# Shaping an antibody interface against the scorpion toxin RjAa17f

The starting design was an antibody Fv modelled against RjAa17f, a putative beta-neurotoxin from Rhopalurus junceus, with its loops resting on a tyrosine-rich surface. All structures and effects on binding were computed, not measured.

Target sequence: KEGYPMGRNGCKIPCAINDNICKTECQAKWKQSDGYCYSPGMSCYCTNLPEDAEVWDFSNIKCRG

Starting design: VH: QITLKESGPTLVKPTQTLTLTCTFSGFSMTTGDVMVSWIRQPPGKALEWLASIWWNDNKYNNPSLKSRLTVTKDTSKNQVVLTMTNMDPVDTATYYCARSQVGNRPSLAFDVWGQGTLVTVSS VL: DIQMTQSPSSLSTSVGDRVTITCRASQGIRKYLAWYQQKPGKAPKLLIYAASSLQSGVASRFSGSGSGTDFTFTISSLQPEDVATYFCQQDDGYPLTFGQGTKLEIK

Backbone model:
Amino acid sequence: KEGYPMGRNGCKIPCAINDNICKTECQAKWKQSDGYCYSPGMSCYCTNLPEDAEVWDFSNIKCRG
Amino acid sequence: QITLKESGPTLVKPTQTLTLTCTFSGFSMTTGDVMVSWIRQPPGKALEWLASIWWNDNKYNNPSLKSRLTVTKDTSKNQVVLTMTNMDPVDTATYYCARSQVGNRPSLAFDVWGQGTLVTVSS
Amino acid sequence: DIQMTQSPSSLSTSVGDRVTITCRASQGIRKYLAWYQQKPGKAPKLLIYAASSLQSGVASRFSGSGSGTDFTFTISSLQPEDVATYFCQQDDGYPLTFGQGTKLEIK
Repeated sequence: KEGYPMGRNGCKIPCAINDNICKTECQAKWKQSDGYCYSPGMSCYCTNLPEDAEVWDFSNIKCRG
Repeated sequence: QITLKESGPTLVKPTQTLTLTCTFSGFSMTTGDVMVSWIRQPPGKALEWLASIWWNDNKYNNPSLKSRLTVTKDTSKNQVVLTMTNMDPVDTATYYCARSQVGNRPSLAFDVWGQGTLVTVSS
Repeated sequence: DIQMTQSPSSLSTSVGDRVTITCRASQGIRKYLAWYQQKPGKAPKLLIYAASSLQSGVASRFSGSGSGTDFTFTISSLQPEDVATYFCQQDDGYPLTFGQGTKLEIK
């Protein structure tokens, strides 16, 4: 499974093009995952997620912020 | 139904400033995850991205034109405005506005385009 | 900047033929590539996003594949209404950049 990880406020996690935080953010939530910055959208994106991973969902936006 | 429409002058003299307005309906820039962009196409040539503005007011300009471009929005009027200074005949092109909507997959592809407006730069 | 090199520049084939157009990026862009159709005097129409995802309302004869630097756009069986110019566009980084286009004609 793949998707945008959410911060505490339910929003996507911001990043910059040379920023390596996204892999760390993904692996903090899901040990076996990987991640990168989708830099045009300025948001972290996680890959190799368990199928029950809760990711940002366009059809049910929970972002407070 | 989502629509965008470009408006502004069709003839501009060299050195003048071009102001184009994109008026859209069927979506709003008051909530997240939407971007409106300006793209131009000189006659018979490739598309060139000019500038983008996100719902949160983040702005990105083509660096080859950065000092000439200003993009702003008025979310209450559903409008995005491009200003381009010091126009030259090489800037003659069809100018489009277009929308990108972020879904669950990463993509900024332009899913809806305006019809375009031809701007001719001539004495 | 990421340059997009498209080939061929023009193509003439017959109705019912399989059409293949390629696009190469000057650096890896993962899967962040879109394909557009543009008819004369009209705005581009999005066909494919994320290299292989079909846009809603687009006919299933259109498809895309590839990742990294090399991408392919395919029309499985050419129809008369497919006469147009086709463009690739990368959305992995700013500035967003387009290929120069492939003009598709019917013999």

Numbering is sequential along each chain, not an antibody scheme. Binder residues carry VH or VL, and all others belong to the target.

CDR-H3 spanned much of the site: VH P106 lay against target Y4, Y38 and Y45, VH L108 covered Y38 and P40, and VH N104 hydrogen-bonded to D57 and the F58 backbone. VL R30 and VL Y32 met target Y36, while CDR-L3 held Y38 and P40. Salt bridges joined VH D33 to target K12 and VL K31 to target E2.

## 1. VH V102→E

The VH V102→E form was predicted to grip the target more tightly and became the running best. In CDR-H3, valine had only grazed target Y4, K12 and F58. Glutamate hydrogen-bonded to Y4 and formed a salt bridge with K12, while the VH R105 backbone also bonded to Y4. A carboxylate probably suited the nearby hydroxyl and positive charge better than a hydrocarbon did.

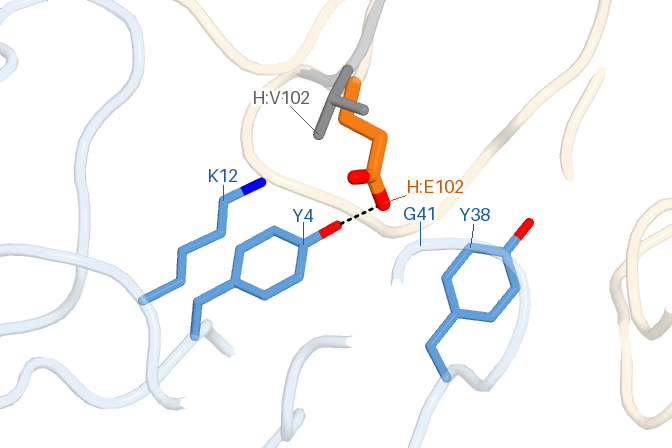
VH V102→E, with the old side chain gray, the new one orange, and target Y4, K12, Y38 and G41 blue. Each close-up shows one of several predicted models, with close polar atoms joined by dashes; the text goes by what most predictions agree on, which may be fewer bonds.

## 2. VH S107→V + VL Y32→F

For VH S107→V + VL Y32→F, the computed effect was neutral, and neither swap was kept. VH position 107 skimmed target Y38 either way. Phenylalanine preserved the packing against Y36 and Y38 but lacked the hydroxyl that had bonded to Y36, and the VL K31 bridge to E2 disappeared. Neither polar contact looked essential.

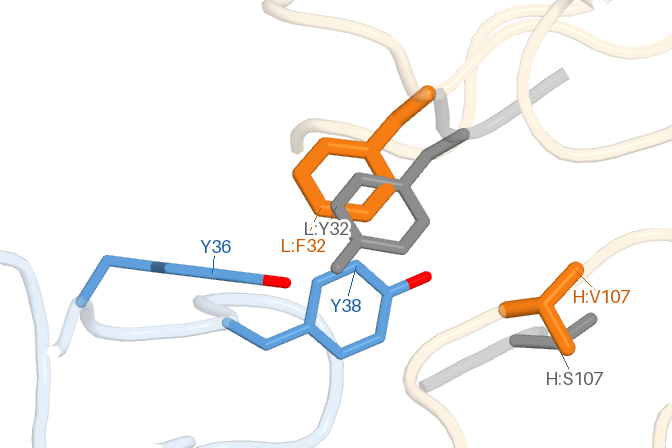
VH S107→V + VL Y32→F beside target Y36 and Y38.

## 3. VL R30→Y + VL G93→I

The VL R30→Y + VL G93→I change seemed to hurt predicted binding. In CDR-L1, tyrosine traded arginine's contact with target Y36 for a hydrogen bond to E2. Isoleucine, like glycine, hardly reached P40. The VH R105 bond to Y4 and the VL K31 bridge were also lost, but the pairing left the blame unresolved.

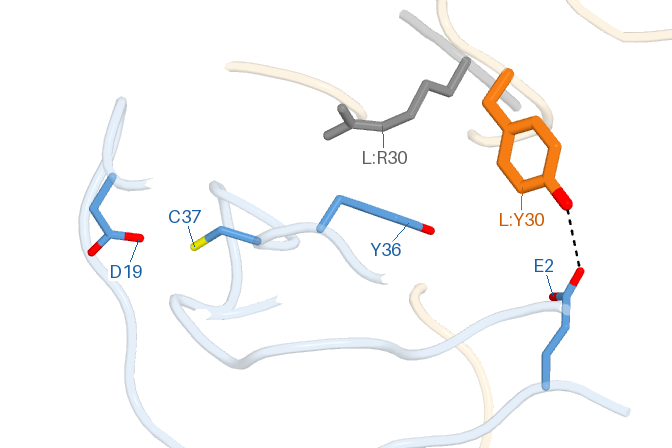
VL R30→Y with target E2, D19 and Y36.

## 4. VH G103→I + VH P106→W

VH G103→I + VH P106→W was predicted to be strongly unfavorable for binding. Glycine had brushed target Y4, W56 and F58, and proline had nestled among Y4, Y38 and Y45. This candidate could not be placed reliably, so its contacts were unknown. The added bulk may have crowded the site or reshaped CDR-H3.

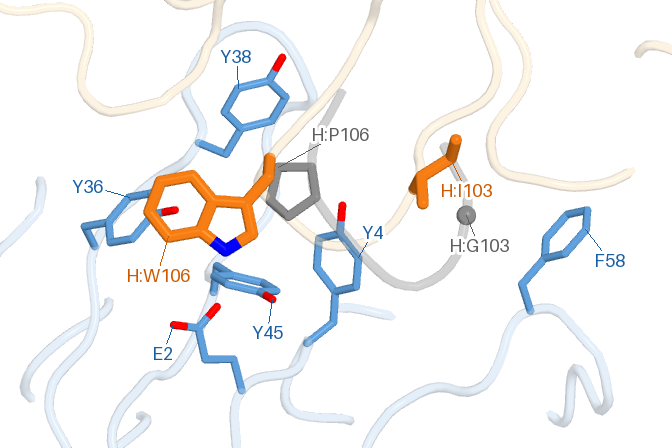
VH G103→I + VH P106→W laid onto the earlier design's pose, near target Y4, Y38, Y45 and F58.

## 5. VL R30→L

Modelled affinity following VL R30→L turned out lower. Arginine had leaned on target Y36, whereas leucine found no lasting contact, and the neighboring VL K31 bridge to E2 went too. This lone swap suggested that arginine's reach or charge mattered.

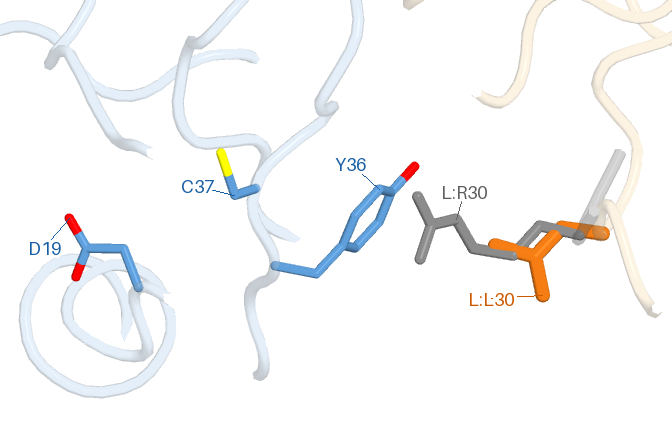
VL R30→L near target D19, Y36 and C37.

## 6. VH N104→H

With VH N104→H, the binder was expected to bind less readily. Histidine rested against target D57 and F58 but lost asparagine's hydrogen bonds to both. The small amide apparently offered a bonding geometry that ring packing could not replace.

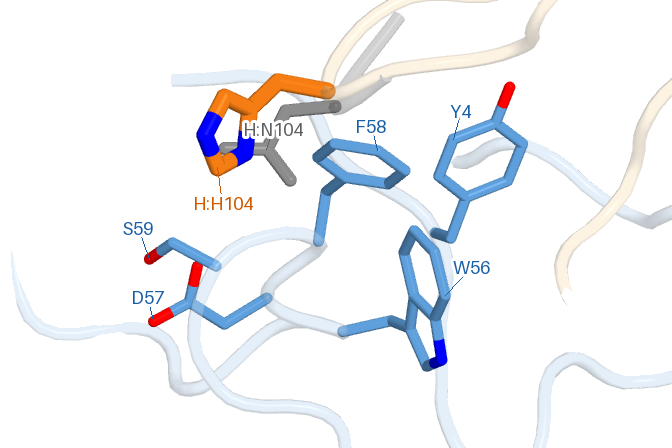
VH N104→H beside target W56, D57 and F58.

## 7. VH Q101→H + VL R30→F

The VH Q101→H + VL R30→F form gripped far less tightly in the model. Histidine kept glutamine's contact with target F58, while phenylalanine only skimmed Y36, where arginine had packed. These modest differences did not explain so large a drop.

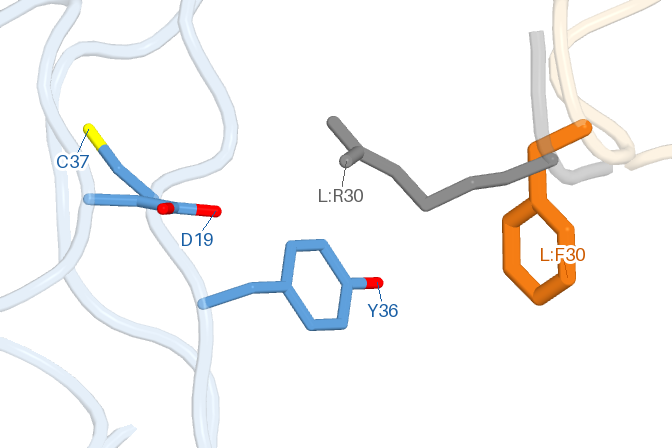
VL R30→F with target D19, Y36 and C37.

## 8. VL K31→S + VL G93→T

The predicted effect of VL K31→S + VL G93→T was neutral, leaving the running best in place. Serine gave up the salt bridge to target E2, and threonine stayed as marginal to P40 as glycine. The bridge looked dispensable, as charge pairs exposed to water often are.

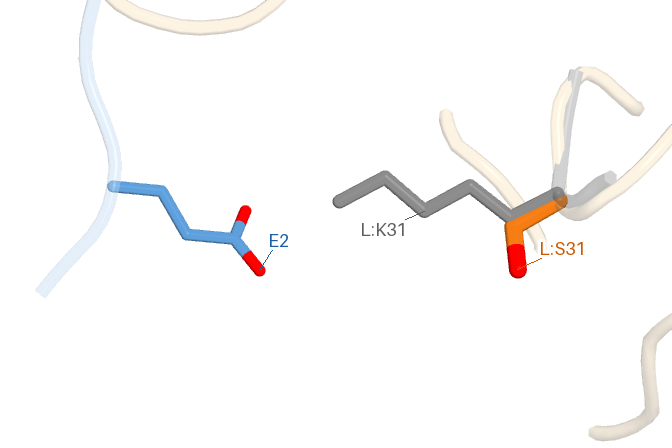
VL K31→S opposite target E2.

## 9. VL Y32→W

VL Y32→W seemed to do nothing for computed binding and was not kept. Tryptophan retained the hydrogen bond to target Y36 and the packing against Y36 and Y38, and also reached Y45. However, backbone bonds from VH R105 to Y4 and VH L108 to Y38 vanished, possibly cancelling that gain.

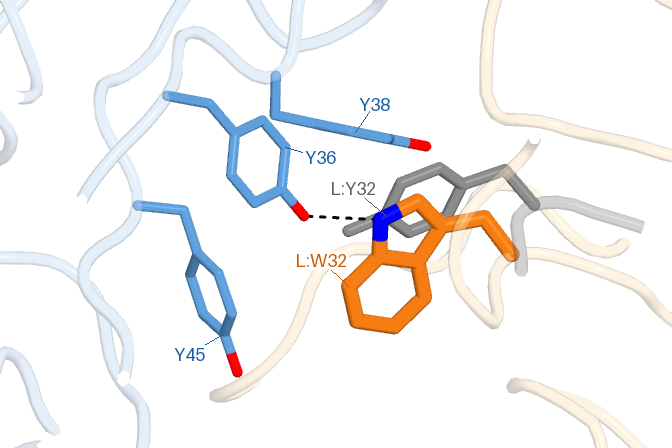
VL Y32→W among target Y36, Y38 and Y45.

## 10. VL Y32→H

VL Y32→H was predicted to be strongly favorable and joined VH E102 in the running best. Like tyrosine, histidine hydrogen-bonded to target Y36 and lay against Y36 and Y38. VH E102 gained packing against Y4, and the VL K31 bridge dropped out. The smaller polar ring may have let the loops settle better, though the contacts hardly explained the size of the gain.

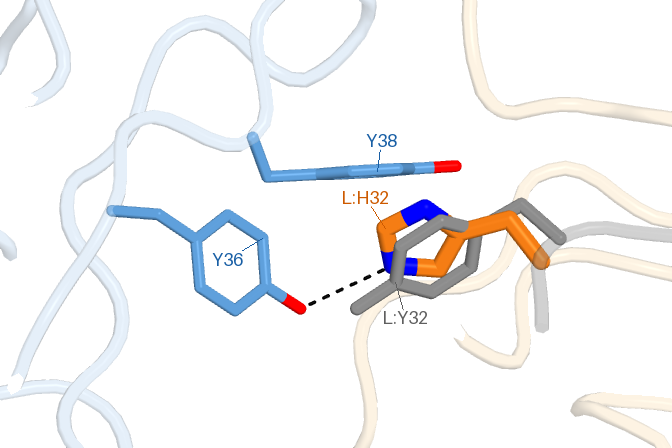
VL Y32→H beside target Y36 and Y38.

## 11. VH L108→Y + VL D92→Y

Computed affinity after VH L108→Y + VL D92→Y came out lower. VH Y108 kept leucine's contacts and added target K12 and G41. VL position 92, previously just brushing P40, made a backbone bond to S39, and VH W54 and VH Y60 gained contacts at P40 and M42. Yet VH E102 lost its packing against Y38, and VH R105 and VH P106 lost their hold on Y4. Those central contacts may have outweighed the additions.

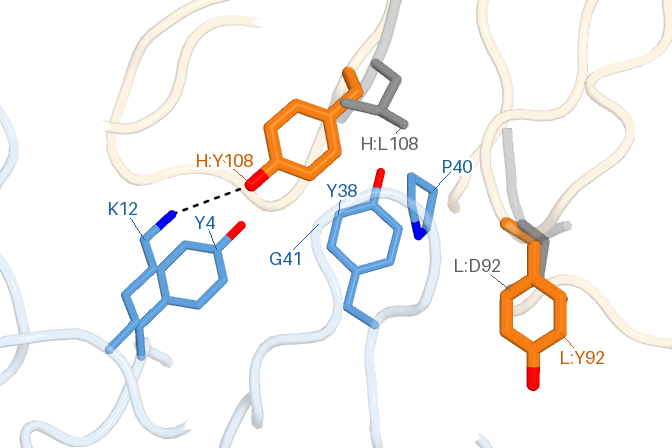
VH L108→Y + VL D92→Y with target K12, Y38, P40 and G41.

## 12. VH D33→N

Carrying VH D33→N, the binder was predicted to bind as before, so aspartate stayed. This CDR-H1 swap exchanged a salt bridge to target K12 for packing against W56. With VH E102 also pairing with K12, the second charge was perhaps redundant.

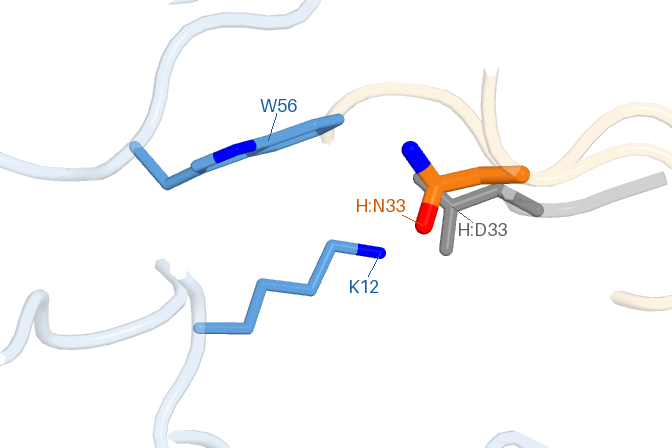
VH D33→N near target K12 and W56.

## 13. VL R30→G + VL G93→Y

The VL R30→G + VL G93→Y candidate had a looser predicted grip. In the running best, arginine now bridged to target D19 as well as leaning on Y36. Glycine did neither, and tyrosine remained at the fringe of P40, offering no evident compensation.

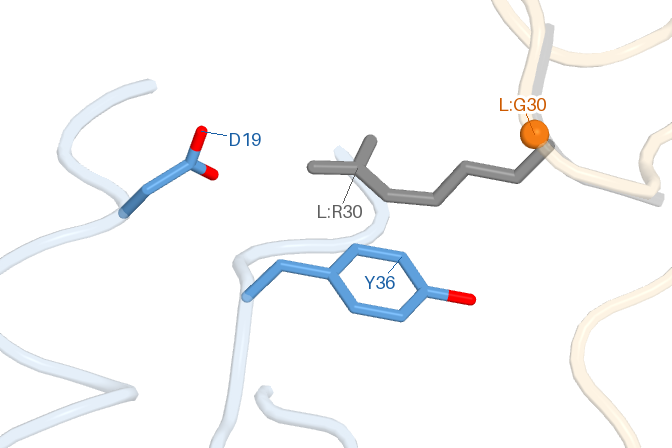
VL R30→G with target D19 and Y36.

## 14. VH N104→R

For VH N104→R, the modelled effect was unfavorable. Despite its positive charge, arginine did not pair with target D57. It lost asparagine's bonds and packing at D57 and F58 and merely grazed Y4 and Y45, while VH E102 and VH R105 shed contacts too. As with histidine, a larger residue seemed a poor fit.

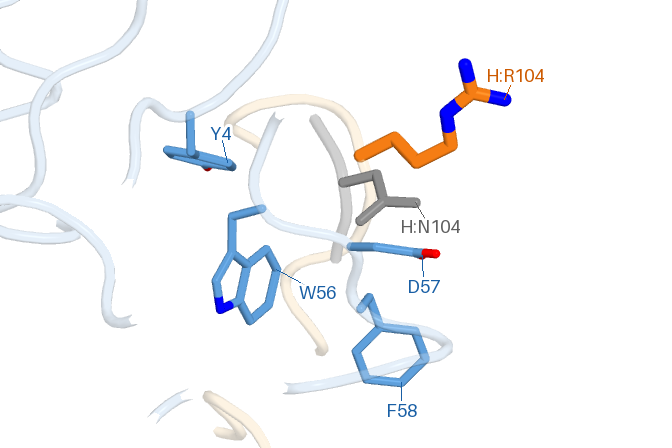
VH N104→R near target Y4, D57 and F58.

## 15. VL D92→F

VL D92→F appeared to make no difference to predicted binding and was set aside. Aspartate had scarcely met target P40, whereas phenylalanine settled against Y36. Meanwhile VL R30 lost its bridge to D19, so one contact may have offset the other.

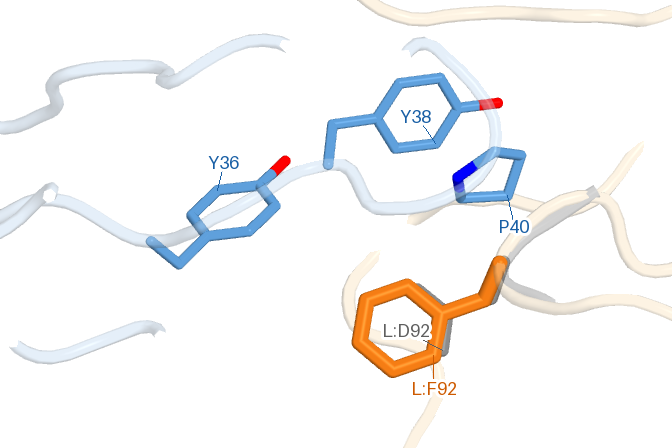
VL D92→F beside target Y36, Y38 and P40.

## 16. VH G103→H

VH G103→H was neutral for computed binding, and glycine stayed. Histidine replaced several glancing contacts with packing against target F58, while VH E102 lost its packing against Y4. This tolerance of bulk hinted that the proline swap had been the bigger problem in candidate 4.

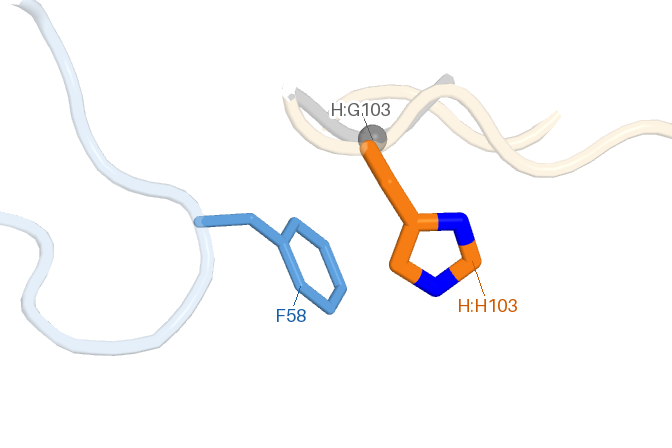
VH G103→H next to target F58.

## 17. VH R105→I + VL L96→F

Predicted affinity following VH R105→I + VL L96→F turned out higher, and both swaps entered the running best. Isoleucine only brushed target Y4, losing the backbone bond there. In CDR-L3, phenylalanine reached P40, where leucine had made no stable contact. Aromatic rings pack well against proline, a plausible explanation, but neither swap was tried alone.

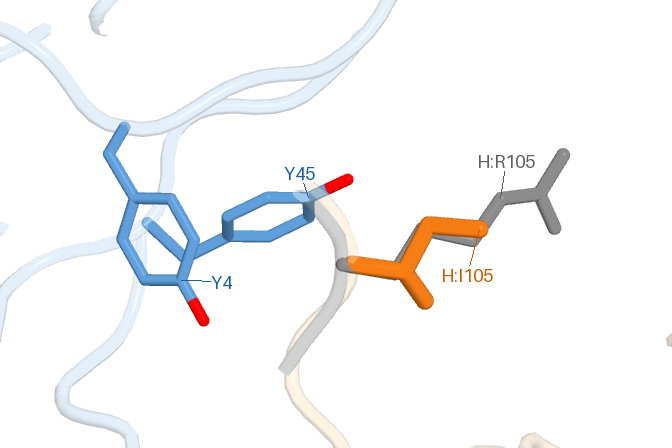
VH R105→I near target Y4 and Y45.

## 18. VL H32→W + VL Y94→V

With VL H32→W + VL Y94→V, the binder was expected to bind less readily. Tryptophan kept the bond to target Y36 but shifted its packing from Y36 and Y38 to Y38 and Y45. Valine still touched P40 but lacked tyrosine's bond to its backbone. VH E102, VH L108 and VL D91 each lost a contact with Y38, which new contacts from VH N58 and VH Y60 apparently could not repay.

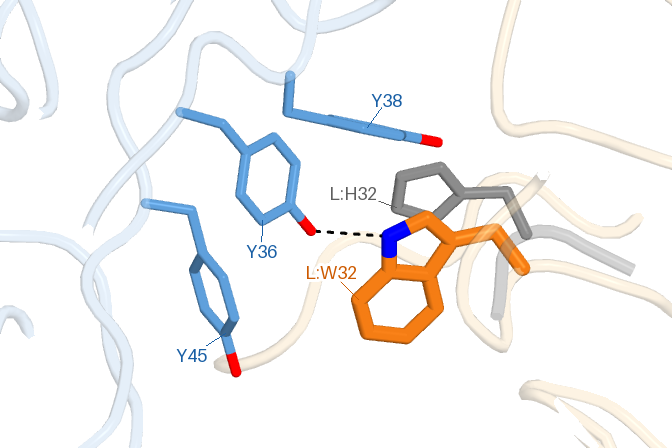
VL H32→W among target Y36, Y38 and Y45.

## The final design and what this target wants

Candidate 17 was the best overall, carrying VH V102→E + VH R105→I + VL Y32→H + VL L96→F. Its predicted binding was far better than the starting design's, and its interface was modelled with confidence.

Final design: VH: QITLKESGPTLVKPTQTLTLTCTFSGFSMTTGDVMVSWIRQPPGKALEWLASIWWNDNKYNNPSLKSRLTVTKDTSKNQVVLTMTNMDPVDTATYYCARSQEGNIPSLAFDVWGQGTLVTVSS VL: DIQMTQSPSSLSTSVGDRVTITCRASQGIRKHLAWYQQKPGKAPKLLIYAASSLQSGVASRFSGSGSGTDFTFTISSLQPEDVATYFCQQDDGYPFTFGQGTKLEIK

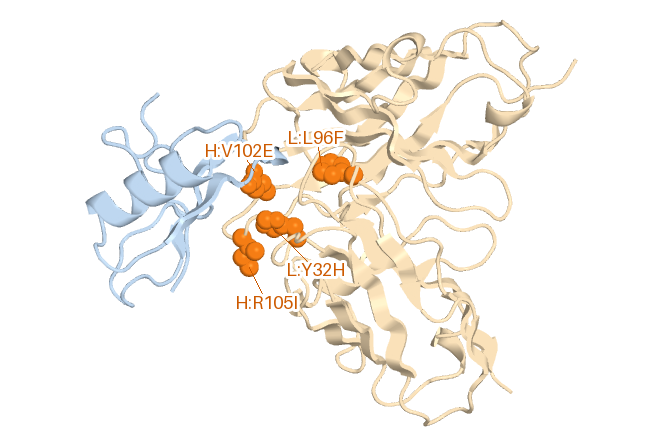
The whole final complex, with the target pale blue, the binder pale orange, and side chains that differ from the start as orange spheres.

The predictions favored a CDR-H3 with glutamate at VH 102 for target Y4 and K12, asparagine at VH 104 for D57 and F58, and compact hydrophobic packing from VH P106 and VH L108 around Y38. Near target Y36, they favored arginine at VL 30 and, strongly, histidine at VL 32. VL D91 and VL Y94 supplied hydrogen bonds to Y38 and P40, and an aromatic VL F96 against P40 was favored together with VH I105.

They argued against replacing VL R30, enlarging VH N104, or introducing big aromatics at VH 106 or VH 108, though those last swaps were only tried in pairs. The salt bridges from VL K31 and VH D33 looked optional, and extra contacts tended not to pay when the hold on target Y38 loosened.